Minibinder mutations against a DUF3846 domain-containing protein

The target was a DUF3846 domain-containing protein: MKLYEVGCIVKDVQPKNGEKISLEEAQALVDGYVELVHLNDDNILLCDEEGLLKHKPINTLATIQARGLGWKGSYLVGSVLFLKDKEF

The starting minibinder was: MLNLEELAKKDPKGFVRLARRLAEEYLKEMGGERGRRRSEAMMSIARLARKHPDDLKELAKQAEKILKRYMAEDSEDMAEKVKEEIEKALQ

Modelled complex:
């Protein structure tokens, strides 16, 4: 699974235990309450539910990646975790 | 107080149904971008709750925070509809 951080930073991320990340791990990675968005096939993304309220900066690279996977929204903000549905 | 933590504890499936029902109400009663975003937020809660049933208490806290903000921003009529749906679920 891949964590997209603001500033065009992409990191490979592994779950602490097994093949799935916990809600707690996901909340730490996105730094907030988690919003789950379904993408094409079995892809999902996780981001901060309150990212806009907190005025987090636009994540351009994550926005492009999400659109490439079928997302129809305007833009994503803050850190964004891309993974398979089965990994969460 | 919305008592969503109590609902999640005593009726986990009811909590998921409530989240989906509220998503429908926001989309139906609030047109445009605001209604769509509120509906999507409630659908996210429902999906998270189905995938992570052991985290329902934390998800209920998240839902209460979101809904309290929405009800403070929305018309009294819309806030009352949301409150009625929550009360029905708690019965």
């Amino acid at each position: 699974m891949k964590l997209y951080e603001v500033g065009c930073i992409v990191k490979d991320v592994q779950p602490k235990n097994g093949e799935k990340i916990s809600l707690e791990e996901a909340q730490a990675l996105v730094d907030g309450y988690v919003e789950l968005v379904h993408l094409n096939d079995d892809n999902i993304l996780l981001c901060d539910e309150e990212g806009l309220l907190k005025h987090k900066p636009i994540n351009t690279l994550a926005t492009i990646q999400a659109r490439g996977l079928g997302w129809k929204g305007s833009y994503l903000v803050g850190s964004v975790l891309f993974l398979k549905d089965k990994e969460f | 107080m919305l008592n969503l933590e109590e609902l999640a504890k005593k009726d986990p499936k009811g909590f998921v149904r409530l989240a989906r029902r509220l998503a429908e109400e926001y989309l139906k009663e609030m047109g445009g971008e605001r209604g769509r975003r509120r509906s999507e937020a409630m659908m996210s809660i429902a999906r998270l709750a189905r995938k992570h049933p052991d985290d329902l208490k934390e998800l209920a806290k998240q839902a209460e925070k979101i809904l309290k903000r929405y009800m403070a921003e929305d018309s009294e009529d819309m806030a009352e509809k949301v409150k009625e749906e929550i009360e029905k679920a708690l019965q």

All structures and effects on binding were computed, not measured.

Round 1 changed arginine 69 to tryptophan in the binder's helix 4, and predicted affinity fell sharply. Arg69 had rested against target Leu53, whereas the variant could not be placed reliably on the target. A rigid indole may have fitted poorly where a flexible, charged chain had been. The starting design remained the incumbent, the best so far.

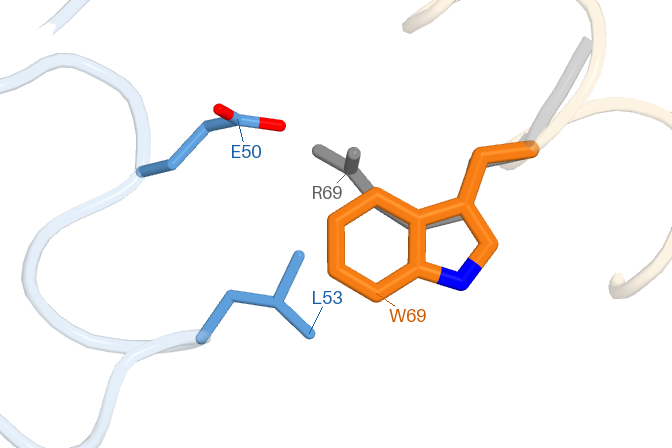
Arginine 69 (gray) to tryptophan (orange), overlaid on the earlier pose, with target Glu50 and Leu53 (blue). In every panel, a dashed line is a polar contact in that particular model; the text follows the consensus of the predictions, so the two can differ.

Round 2 changed lysine 65 to arginine in helix 4, and predicted affinity rose. Lys65 had packed against target Glu50 and formed a salt bridge with it. Arg65 did the same and also reached target Tyr33, while binder Arg47 gained contact with target Leu36. The flat guanidinium group probably suited a site with an aromatic ring beside an acid. This variant became the incumbent.

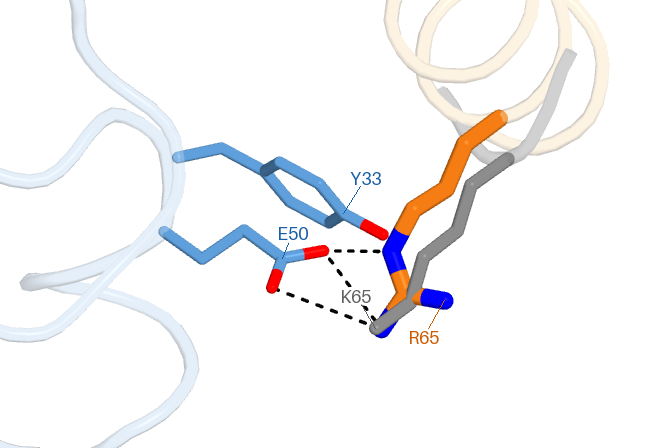
Lysine 65 to arginine, with target Tyr33 and Glu50.

In round 3, leucine 59 to isoleucine in helix 4 gave a predicted gain and was carried forward. Both side chains lay against target Leu23, so the contacts did not explain the difference, though branching nearer the backbone may have improved the fit.

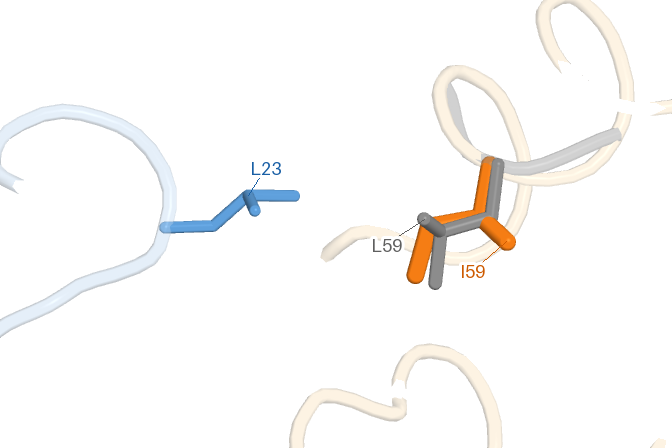
Leucine 59 to isoleucine, with target Leu23.

Round 4 changed serine 44 to phenylalanine in helix 3, and the variant was predicted to bind far worse. Ser44 had touched target Leu36 and hydrogen-bonded to its backbone, but Phe44 found no lasting partner. The binder shifted, its Arg47 losing target Leu36 and its Leu48 losing target Val34 and Leu36. The ring was probably too large, and it could not replace the hydrogen bond. Serine stayed.

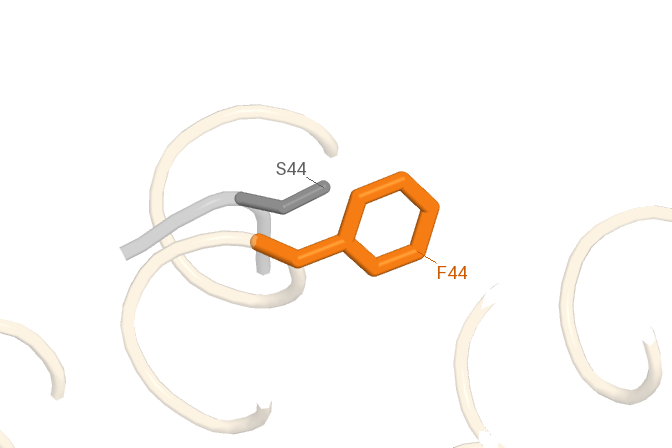
Serine 44 to phenylalanine, with the earlier binder overlaid on the new pose.

Round 5 tried serine 44 to valine, and predicted affinity was much lower than the incumbent's. No dependable bound arrangement emerged. Valine is far smaller than phenylalanine but also lacks a hydroxyl to bond with the backbone of target Leu36, which suggested that bulk was not the only problem.

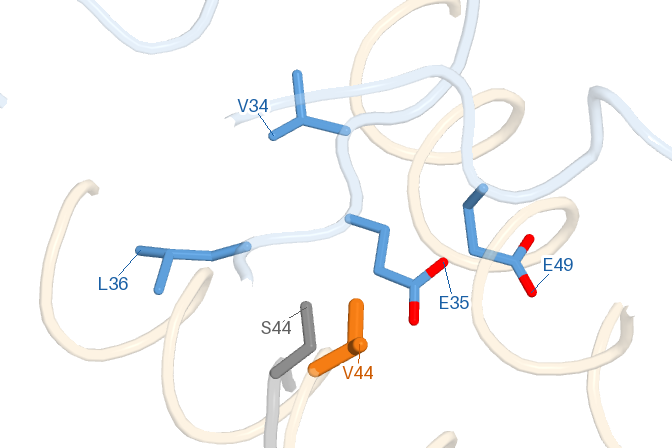
Serine 44 to valine, overlaid on the earlier pose, with target Val34, Glu35, Leu36 and Glu49.

In round 6, arginine 37 to proline in helix 3 left predicted affinity about the same. Arg37 had formed a salt bridge with target Glu35. Pro37 made no persistent contact, while binder Glu58 gained one with target Tyr33. The bridge may have mattered little, or the new packing may have offset its loss. The incumbent was retained.

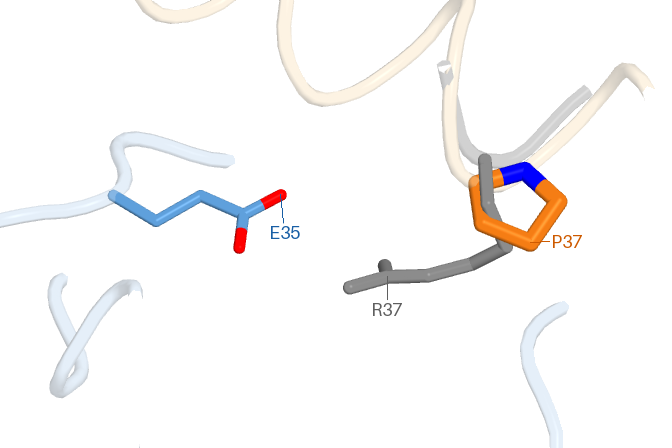
Arginine 37 to proline, with target Glu35.

Round 7 changed serine 44 to threonine, a large predicted loss. The binder adopted another pose, in which Thr44 kept neither serine's packing nor its hydrogen bond with target Leu36. Threonine retains a hydroxyl, so its extra methyl group was probably enough to crowd this close approach to the target strand. Serine again stayed.

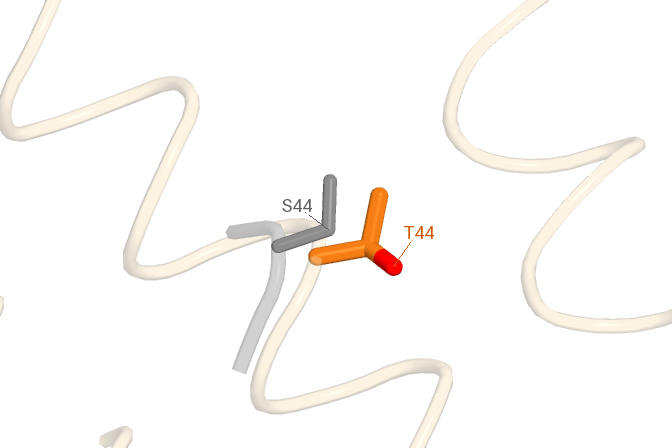
Serine 44 to threonine, with the earlier binder overlaid on the new pose.

Round 8 changed glutamine 62 to leucine in helix 4, and predicted affinity fell steeply. Gln62 had lain against target Tyr33 and hydrogen-bonded to the backbone of target Val34. The variant sat differently, with Leu62 making no stable contact, and was dropped. Leucine's inability to form that hydrogen bond was a likely cause.

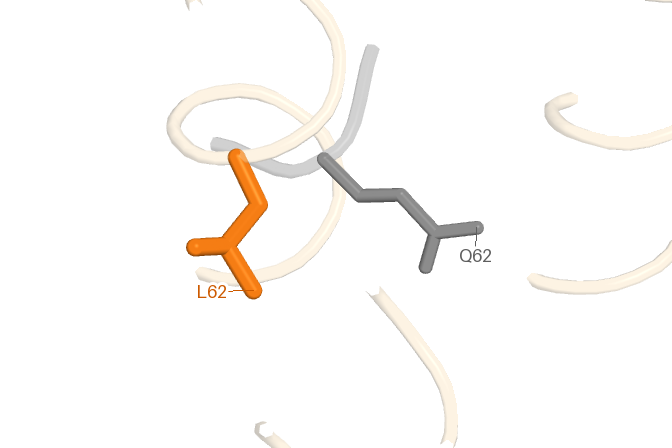
Glutamine 62 to leucine, with the earlier binder overlaid on the new pose.

In round 9, isoleucine 66 to leucine in helix 4 made little difference to predicted affinity. Either isomer packed against target Glu49, suggesting some tolerance of shape here. The incumbent kept isoleucine.

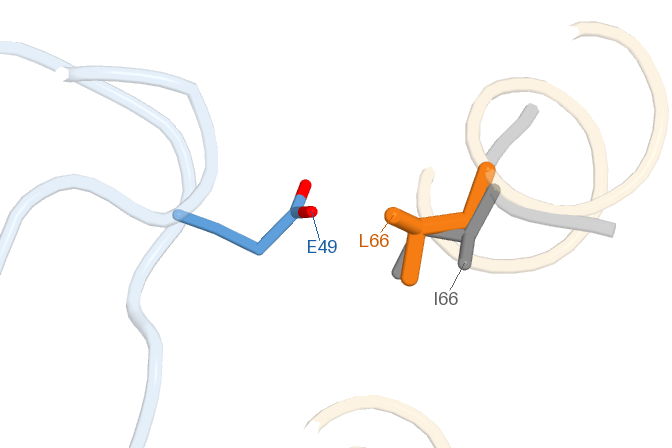
Isoleucine 66 to leucine, with target Glu49.

Round 10 changed histidine 52 to leucine in the loop between binder helices 3 and 4, and predicted affinity was far lower. His52 had leaned on target Phe88, but the variant had no trustworthy placement and was set aside. Histidine's flat, polar ring may have met the phenyl ring in a way that an aliphatic chain could not.

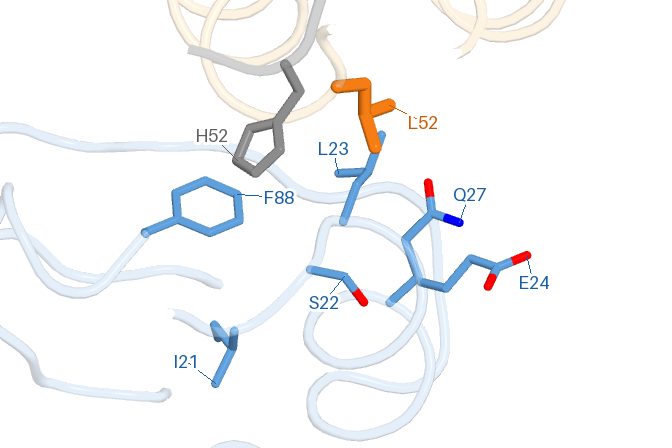
Histidine 52 to leucine, overlaid on the earlier pose, with target residues including Ser22, Leu23 and Phe88.

Round 11 changed glutamate 40 to glutamine in helix 3, and the variant was predicted to bind better. Glu40 had made no consistent contact, whereas Gln40 hydrogen-bonded to target Glu35 and to the backbone of target Leu36. Exchanging the acid for an amide probably relieved repulsion from Glu35 and supplied a hydrogen-bond donor at nearly the same size. This became the incumbent.

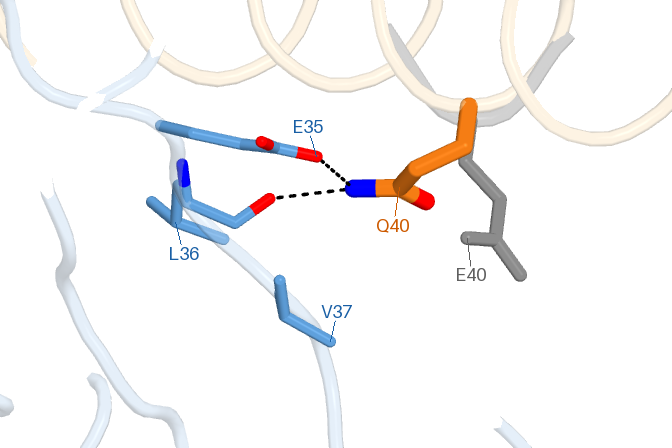
Glutamate 40 to glutamine, with target Glu35, Leu36 and Val37.

In round 12, arginine 65 to aspartate in helix 4 brought a large predicted loss. Asp65 kept none of arginine's contacts with target Tyr33 and Glu50. As the pose moved, binder Gln40 lost its bond to the backbone of target Leu36, and binder Arg69 lost a salt bridge with target Glu49. The short acid was presumably repelled by these target glutamates. Arginine was kept.

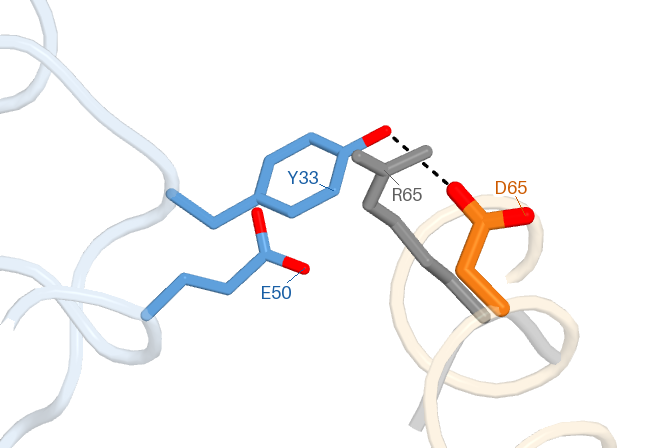
Arginine 65 to aspartate, with target Tyr33 and Glu50.

Round 13 changed glutamine 62 to isoleucine, and predicted affinity fell far below the incumbent's. Glutamine had engaged target Tyr33 and Val34, but this variant yielded no convincing complex. As with leucine, a hydrophobic side chain seemed unable to stand in for an amide bonded to the target backbone.

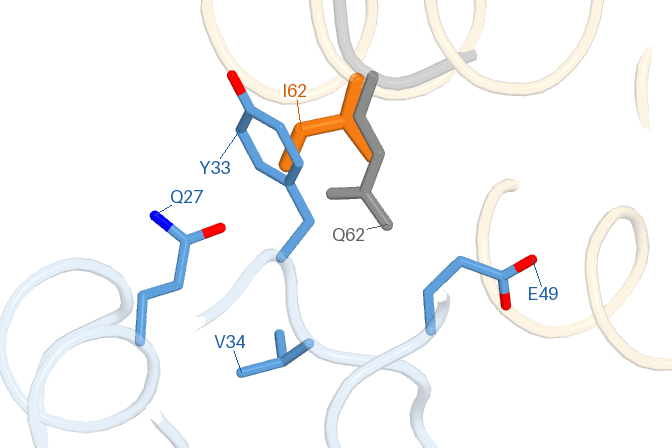
Glutamine 62 to isoleucine, with target Gln27, Tyr33, Val34 and Glu49.

Round 14 changed leucine 48 to valine in helix 3, and predicted affinity was lower. Leu48 had nestled among target Val34, Leu36 and Phe88. Val48 kept Leu36 and Phe88 but touched target Leu23 instead of Val34, and binder Lys51 lost its hydrogen bond to the backbone of target Phe88. The shorter chain probably filled this hydrophobic patch less well. Leucine stayed.

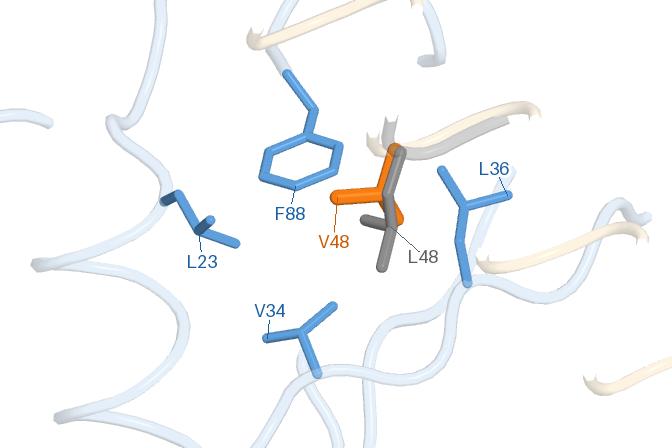
Leucine 48 to valine, with target Leu23, Val34, Leu36 and Phe88.

Round 15 tried glutamine 62 to glutamate, and the variant was predicted to bind much worse. In an altered pose, Glu62 left target Tyr33 and Val34 for target Cys8 and Thr60, hydrogen-bonding to the threonine. Charged glutamate has glutamine's shape but, like leucine and isoleucine, no side-chain donor, so the amide NH2 was probably what this position needed. The mutation was discarded.

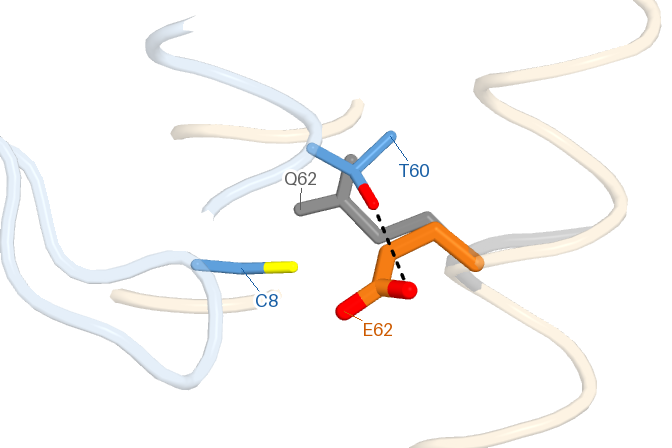
Glutamine 62 to glutamate, with the earlier binder overlaid on the new pose beside target Cys8 and Thr60.

In round 16, arginine 69 to valine in helix 4 gave a predicted loss. In the incumbent, Arg69 had formed salt bridges with target Glu49 and Glu50 and touched target Leu53. Val69 kept only Leu53. New packing of binder Arg37 against target Leu52, and of binder Ser44 against target Glu35, did not compensate. Together with the tryptophan result, this suggested that the positive charge mattered.

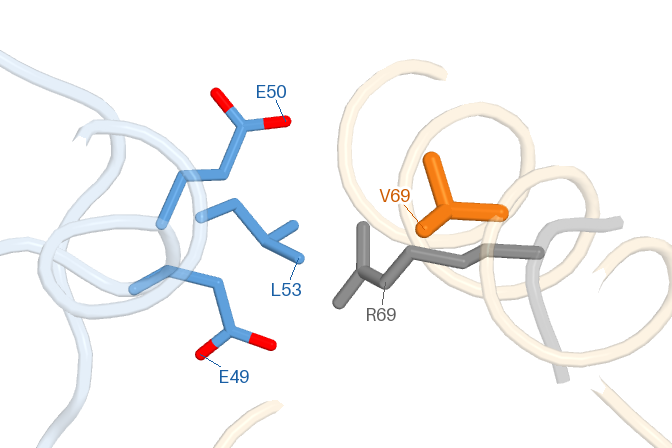
Arginine 69 to valine, with target Glu49, Glu50 and Leu53.

The best design overall came from round 11 and combined lysine 65 to arginine, leucine 59 to isoleucine and glutamate 40 to glutamine. It was predicted to bind far better than the start, with a confidently modelled interface.

Its sequence was: MLNLEELAKKDPKGFVRLARRLAEEYLKEMGGERGRRRSQAMMSIARLARKHPDDLKEIAKQAERILKRYMAEDSEDMAEKVKEEIEKALQ

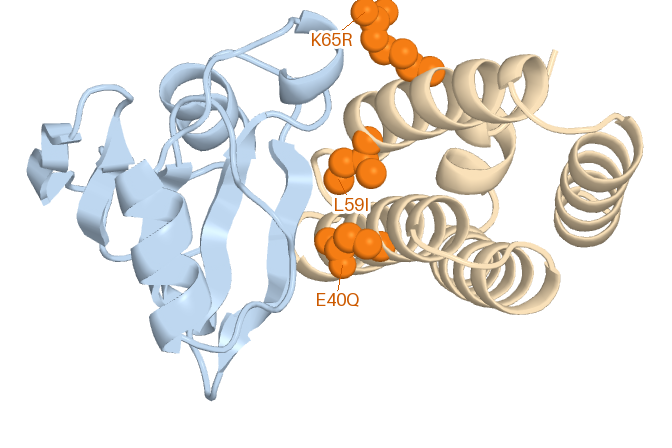
The final complex, with the target pale blue, the binder pale orange and side chains that differ from the start as orange spheres.

Along the target strand from Val34 to Leu36, the predictions favored binder side chains that could hydrogen-bond to its backbone: amides at Gln40 and Gln62, and a small, unbranched hydroxyl side chain at Ser44. The target's hydrophobic surface of Leu23, Val34, Leu36 and Phe88 was best served by binder Leu48, Ile59 and the ring of His52. Beside target Glu49 and Glu50, the predictions favored the long, positive binder residues Arg65 and Arg69, with either isoleucine or leucine at position 66. Binder Arg47, Lys51 and Asp55 also made contacts, including a salt bridge from Lys51 to target Asp85, but were never varied.

On the binder, the predictions argued against bulk or branching at position 44, loss of the amide at 62, a shorter chain at 48, an aliphatic replacement at 52, acids at 40 or 65, and removal of the positive charge at 69.